# Nanobody substitutions against a Bacteroidota general stress protein

The target is a general stress protein FMN-binding split barrel domain-containing protein from Bacteroidota, possibly a single domain of it.

Target sequence: MKLTNAAREIMSAAGTCALITLDEEGRPRVRAMDPFAPEGDFTVWFGTNSKSRKVNQIENDPRVTLYYLDGDASGYVMIHGTAQLINDPFEKEKRWKDAWEAFYKDKTEDYLLIKVSPIWMEVSSTSRGIYGDTITWQPPKVLFESVP

Starting nanobody, numbered sequentially like the target: QVQLVESGGGSVQAGGSLRLSCAASGNVSILLIMGWFRQGPGKEREGVASITRRLGKTYYTDSVKGRFTISQDNAKNTIYLQMNSLKPEDTAMYFCAGGVRLGRYPLDEKYYNYWGRGTQVTVSS

Structure prediction before any mutation:
């Protein structure tokens, strides 16, 4: 099975993910998110409250990590990427869940998008036969962006 | 529908100073970032300085660091560019820009959706 196919299955089965941001002191901050399904290039979108701490944290430092726990608890997907904040009305109209009406009283002011562009990801899944290195235990990695 | 109007351009001798202003009007609440770009004679337009509206984080191209200062007054929906120690190489049309995206490269013009008409800055030797 391709690593990318396994990653999509894990992300779909998880339903939610952890979004890790960095605070002003460089400390990780974590919360659960309701993501949109990954795009073909593993770009992941979220909706969020424009006044939330995570928005300030991303504005200060766009480095983020996504973590998806496999639905059968046998592995995970971790994505290291960069975030953009998007307030474009056309993008916000395309990316909306009707259930969110109860949470975003003023979509113009309160609703903001986070777009995560992946740099690399790690995939682990015992149930799919995806194991780490036998010496270091490092999971297999997929690269999306060239690193000099 | 955001309108950006620059002012404060003009002519000055090398070593002098100028202060540019850019007033934003219309649906300004959608903007996440505002900035200054410039286009010199025969050159491509380049980012000079930008400032994020929420946190006031600033970014500068290397050639202006220590000489130019971007600031904002969000009550007036206005940004400023204080330009000190001006050089003939700073001669350009200066454009105000506003963006609804805030990403990895805040001086890249692809993140900017709204543009002013520009104001000319001329620095004589």
């Amino acid at each position: 099975m391709k690593l990318t196919n396994a990653a999509r299955e894990i992300m779909s089965a998880a339903g939610t993910c952890a979004l890790i941001t960095l605070d002003e002191e460089g400390r990780p901050r974590v919360r659960a998110m309701d993501p949109f399904a990954p795009e073909g290039d593993f770009t992941v979108w979220f909706g969020t409250n424009s006044k939330s701490r995570k928005v300030n944290q991303i504005e200060n430092d766009p480095r983020v990590t996504l973590y998806y726990l496999d639905g059968d608890a046998s592995g995970y997907v971790m994505i290291h990427g960069t975030a953009q904040l998007i307030n474009d009305p056309f993008e916000k109209e395309k990316r909306w869940k009707d259930a969110w009406e109860a949470f975003y009283k003023d979509k113009t002011e309160d609703y903001l998008l986070i777009k995560v562009s992946p740099i690399w990801m790690e995939v682990s899944s015992t149930s799919r036969g995806i194991y780490g290195d036998t010496i270091t235990w490092q999971p297999p990695k997929v690269l999306f962006e060239s690193v000099p | 529908q955001v309108q950006l109007v620059e002012s404060g351009g003009g002519s000055v001798q090398a070593g002098g100073s100028l202060r540019l202003s850019c007033a934003a009007s219309g649906n300004v609440s959608i903007l996440l970032i505002m900035g200054w770009f410039r286009q010199g004679p025969g050159k491509e337009r380049e980012g000079v300085a930008s400032i994020t509206r929420r946190l006031g984080k600033t970014y500068y191209t290397d050639s202006v660091k220590g000489r130019f200062t971007i600031s904002q007054d969000n009550a007036k929906n206005t940004i400023y560019l204080q330009m000190n120690s001006l050089k003939p190489e700073d001669t350009a049309m200066y454009f105000c820009a506003g963006g609804v995206r805030l990403g990895r490269y805040p001086l890249d013009e692809k993140y900017y959706n709204y543009w002013g008409r520009g104001t000319q800055v001329t620095v004589s030797s």

All structures here are predicted, and every effect comes from a computed assessment of the interface rather than a measurement.

## CDR1 and the region around target N87

Round 1. Given I30->T in the binder's CDR1, we expect improved binding. Both residues hydrogen-bond to target N87 through their backbone, so the contacts do not explain the gain, though a smaller, polar side chain may suit this spot. The variant becomes the template, the best design so far, on which later rounds build.

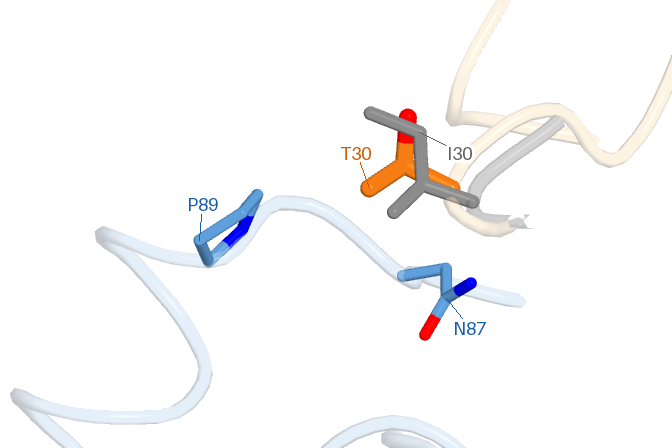
I30->T beside target N87 and P89, with the old side chain gray, the new one orange and target residues blue. Here and below, any dashes link polar atoms that lie close in one sampled model; some don't hold up in repeat predictions, and the text doesn't count them.

Round 2. In terms of predicted binding, S29->R is neither a gain nor a loss. Serine only grazes target N87, T108 and E109, whereas arginine lies against E109 and forms a salt bridge. Exposed charge pairs often add little, because water already stabilizes both partners. The template keeps S29.

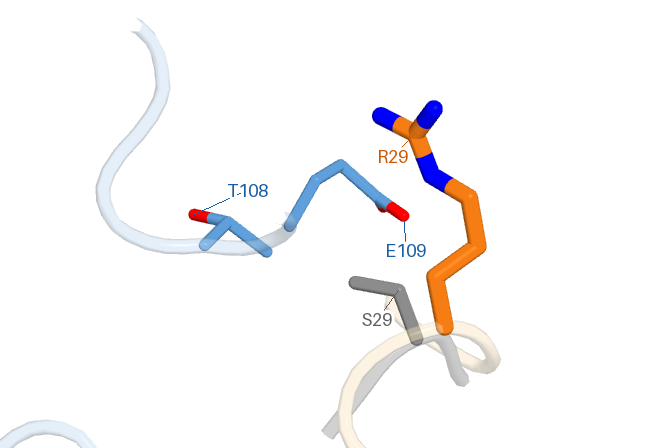
S29->R with target T108 and E109.

Round 3. With S29->N and, in CDR3, R101->W, the modelled interaction is essentially unaffected. N29 makes only glancing contact. R101 rests on target I86, close to the similarly charged K115; tryptophan removes that charge and spreads over Q84, I86, E91 and K115. Despite the broader contact, neither substitution is kept.

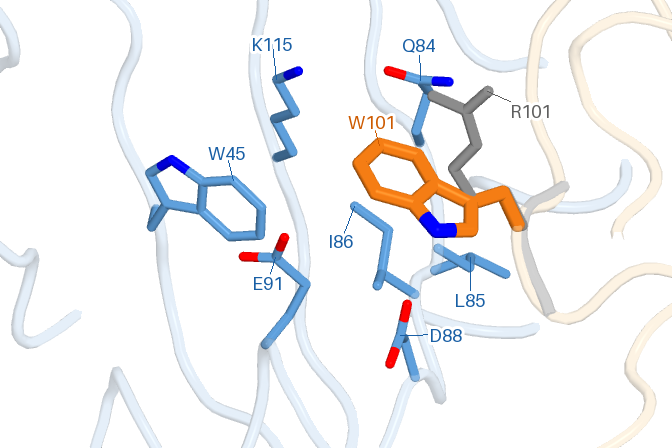
R101->W among target Q84, I86, D88, E91 and K115.

## CDR3 along the target strand

Round 4. For L102->F, we expect binding far weaker than the template's. Leucine nestles against target E59 in a helix and L85 in a strand, and forms a backbone-to-backbone hydrogen bond with L85. Phenylalanine keeps that bond and the E59 contact but no longer packs against L85, suggesting that a flat ring fits poorly here.

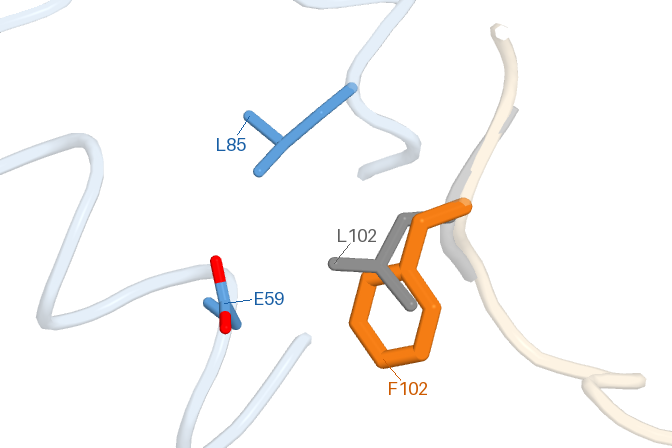
L102->F with target E59 and L85.

Round 5. Given L102->Y, predicted binding is again greatly diminished. The hydroxyl allows a new hydrogen bond to the backbone of target E59, but the packing against L85 is lost as before. A polar bond apparently cannot replace that hydrophobic fit, and L102 stays.

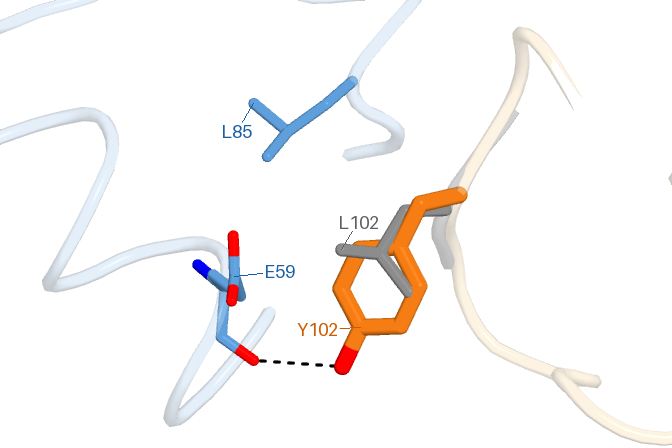
L102->Y with target E59 and L85.

Round 6. Together, R101->Y and R104->E improve on the template in predicted binding. Y101 extends arginine's contact with target I86 to Q84 and D88, hydrogen-bonds to D88, and removes the positive charge near K115. E104 settles against target P62 and T82, which R104 only brushes. Either substitution could be responsible, and both enter the template.

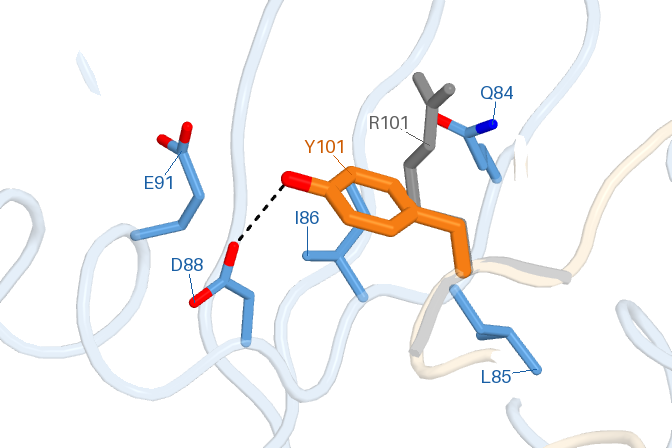
R101->Y beside target Q84, I86 and D88.

## CDR2 and the edges of the site

Round 7. With R54->Y in CDR2, the modelled interaction is disfavored. Arginine hydrogen-bonds to target N56 and forms a salt bridge with E59, while tyrosine simply leans on V55. This polar face of the helix seems to prefer a long, flexible hydrogen-bond donor, so R54 remains.

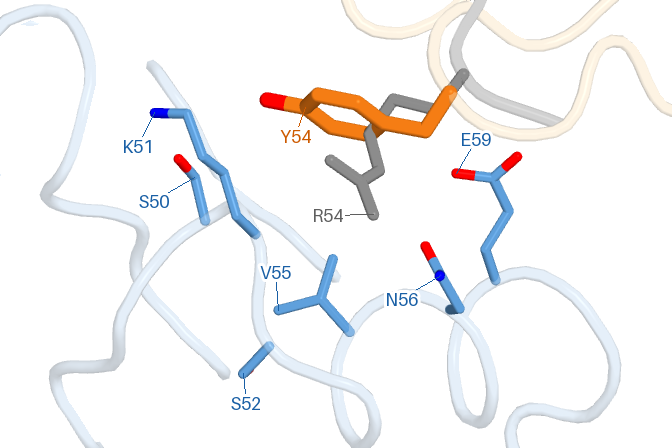
R54->Y near target V55, N56 and E59.

Round 8. For V100->L in CDR3, we expect stronger binding than the template's. Both residues pair their backbone with that of target N87 and rest against D88; valine also presses on N87. No new contact explains the gain, though leucine, branching farther from the backbone, may sit more comfortably. L100 joins the template.

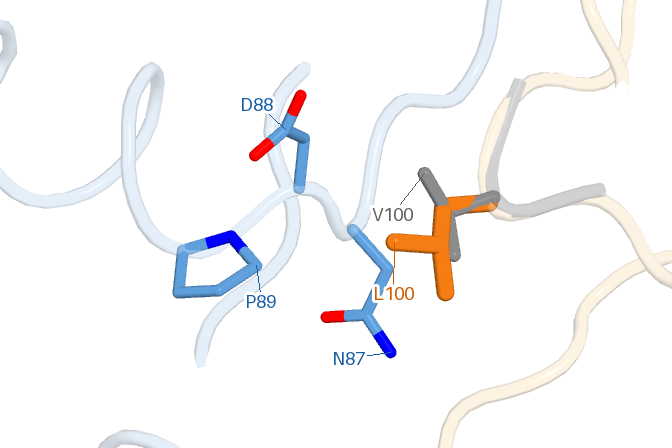
V100->L beside target N87, D88 and P89.

Round 9. Given Y105->I in CDR3, expected binding is diminished. Tyrosine lightly touches target V147 and P148, and isoleucine has no consistent contact. Elsewhere, binder L55 gains contact with target N60, but R54 loses its bond to N56 and Y101 leaves Q84. Y105, which is retained, may help position the binding loops.

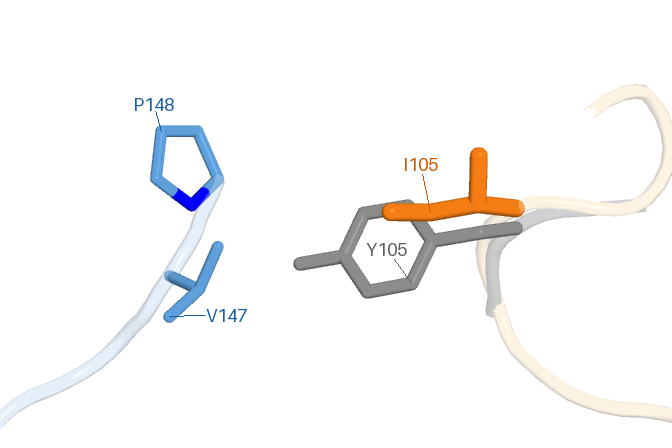
Y105->I with target V147 and P148.

Round 10. In predicted binding, S29->G is level with the template. Serine hydrogen-bonds to target E109 in the current model, whereas glycine merely skims N87. That bond appears dispensable, consistent with the earlier tolerance at this position. The template is unchanged.

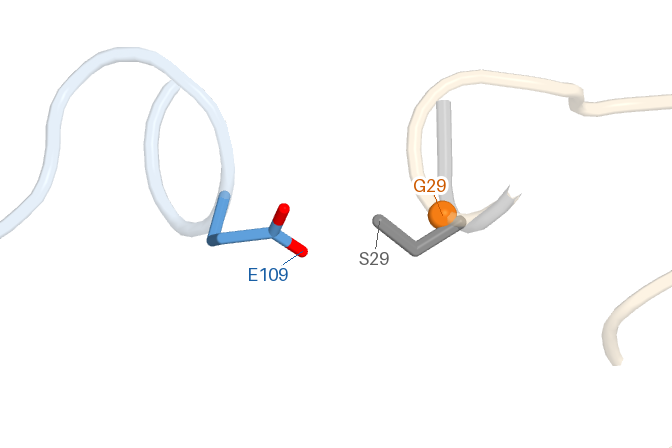
S29->G with target E109.

Round 11. With Y105->M and N113->R, both in CDR3, the computed interaction is disfavored. Methionine gives up the faint contact with target V147 and P148. R113 forms a salt bridge with target D88, where asparagine has no stable partner. Losing Y105 may again be costly, but this pair cannot show that, and both are dropped.

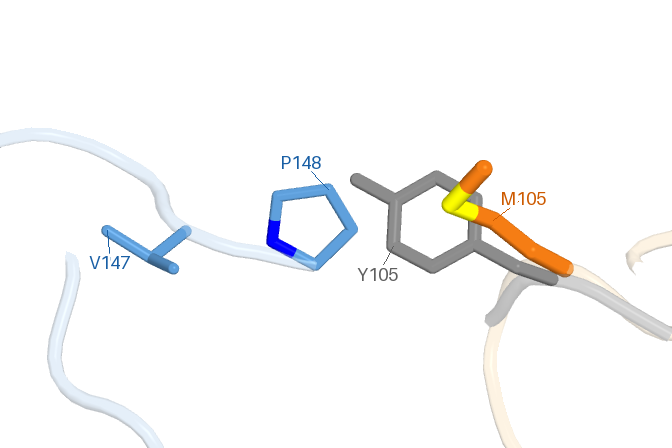
Y105->M with target V147 and P148.

Round 12. For L100->Y, we expect weaker binding than the template's. Tyrosine preserves the backbone bond to target N87 and the contact with D88, and adds packing against N87. More contact need not mean a better fit: the ring may be awkward beside this loop. L100 stays.

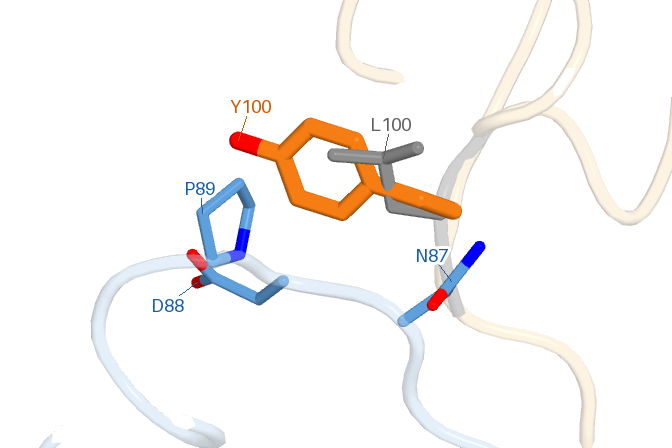
L100->Y beside target N87, D88 and P89.

## The target helix around E59

Round 13. Given L55->R and K57->Y in CDR2, predicted binding is diminished. R55 retains leucine's packing against target N56 and E59 and its backbone bond to E59, adding a salt bridge with E24. Y57 trades lysine's hydrogen bond to the backbone of target N60 for one to E24, and lies against E59 and N60. The new contacts may not repay that trade, but the effects cannot be separated. Neither is kept.

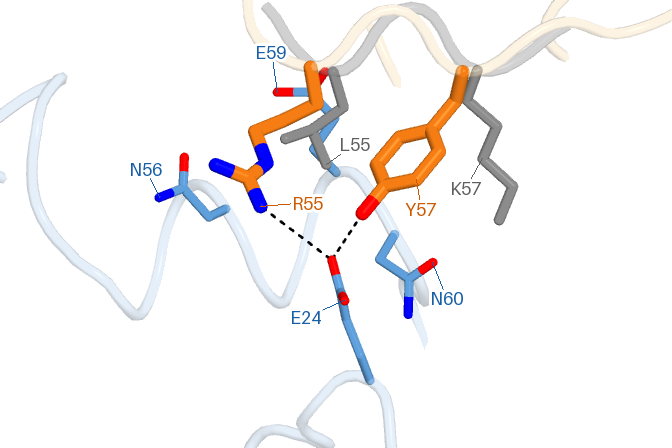
L55->R and K57->Y with target E24, N56, E59 and N60.

Round 14. In terms of modelled binding, R54->V with L102->I is a step backward. Valine loses arginine's hydrogen bonds to target N56 and the S50 backbone. Isoleucine preserves leucine's contacts with E59 and L85, while binder Y101 slips off target Q84. The missing arginine is a plausible cause, as in round 7, though isoleucine is untested alone. The template stands.

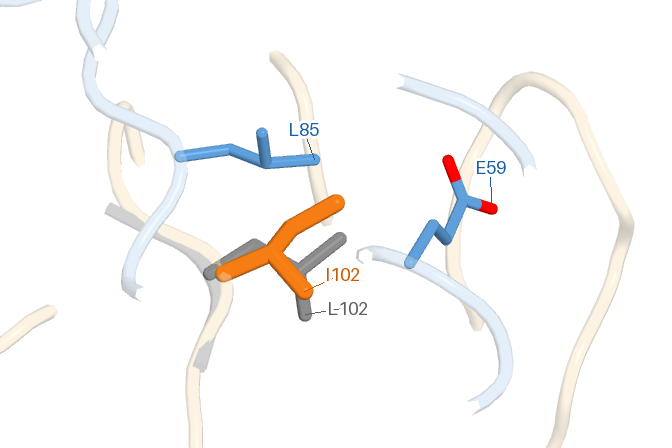
L102->I with target E59 and L85.

Round 15. With L55->F, the predicted interaction is disfavored. Phenylalanine, like leucine, rests against target N56 and E59 and bonds to E59 through its backbone. The contacts leave the decline unexplained, and L55 is retained.

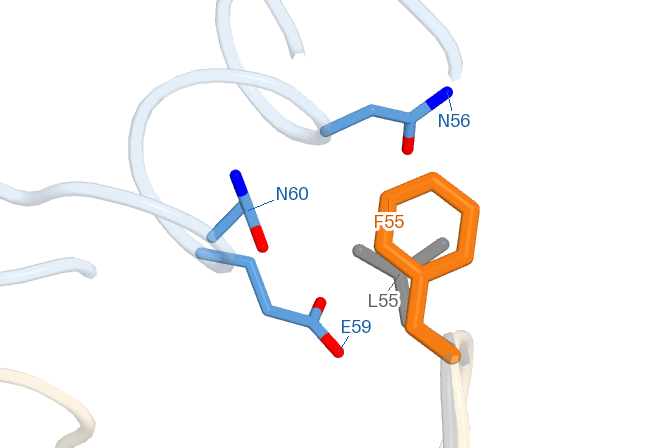
L55->F beside target N56, E59 and N60.

## CDR3 at the N87–D88 loop

Round 16. For L100->V with G103->T, we expect far weaker binding than the template's. Valine keeps the backbone bond to target N87 and touches N87 and D88. T103 presses against target Q84, which glycine scarcely reaches, and binder Y101 loses its own Q84 contact. Valine already trails leucine in round 8, and threonine may also crowd Y101 or restrict the loop. Both are discarded.

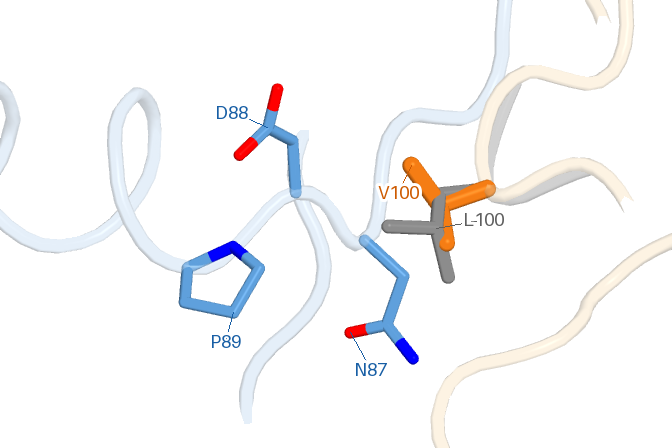
L100->V beside target N87, D88 and P89.

Round 17. Given L100->N, expected binding is sharply diminished. Asparagine keeps leucine's contacts with target N87 and D88, and binder E104 gains contact with P62. However, neighboring Y101 loses both its packing against Q84 and its hydrogen bond to D88. Leucine may therefore help hold Y101 in place, and it stays.

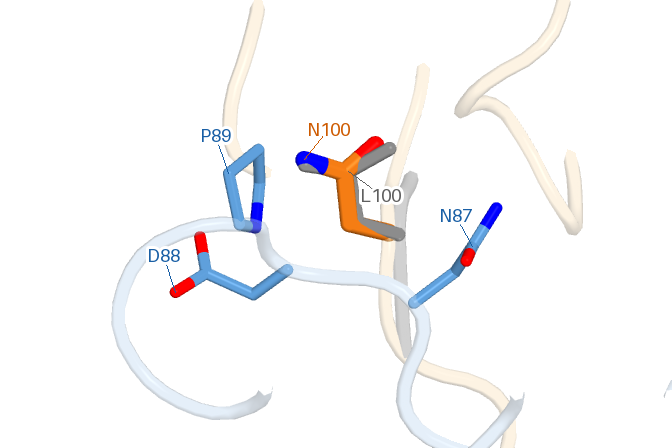
L100->N beside target N87, D88 and P89.

## What this target wants from a binder

The best design is the round 8 template, carrying I30->T, V100->L, R101->Y and R104->E. Its interface is modelled with confidence, and its predicted binding is far better than the starting nanobody's.

Final sequence: QVQLVESGGGSVQAGGSLRLSCAASGNVSTLLIMGWFRQGPGKEREGVASITRRLGKTYYTDSVKGRFTISQDNAKNTIYLQMNSLKPEDTAMYFCAGGLYLGEYPLDEKYYNYWGRGTQVTVSS

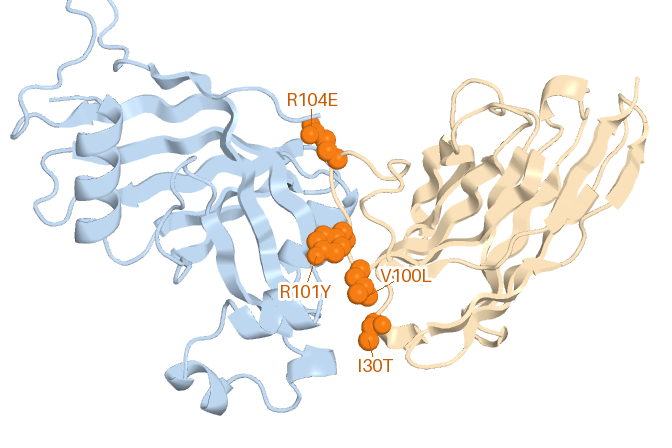
The final complex, with the target pale blue, the binder pale orange and side chains that differ from the start as orange spheres.

The predictions favor a CDR3 that runs along target Q84 to D88, with backbone bonds from binder positions 100 and 102 to N87 and L85. Leucine is the preferred side chain at both. Y101, covering Q84, I86 and D88, and E104, against T82, are favored as a pair. Y105 and G103 are best kept, although the glycine is only tested alongside another substitution.

In CDR2, the models favor R54 for its hydrogen bonds to target S50 and N56, and leucine at 55 against the helix. K57 bonds to target N60, and T52, never varied, bonds to E59. In CDR1, threonine is preferred over isoleucine at 30, the untested L32 covers target L85 to N87 and L112, and position 29 appears tolerant.

The predictions argue against aromatic rings at binder positions 54, 55, 100 and 102, and against asparagine at 100. They also give little reason to chase extra salt bridges, since no variant that adds one to target E109, D88 or E24 improves on its template.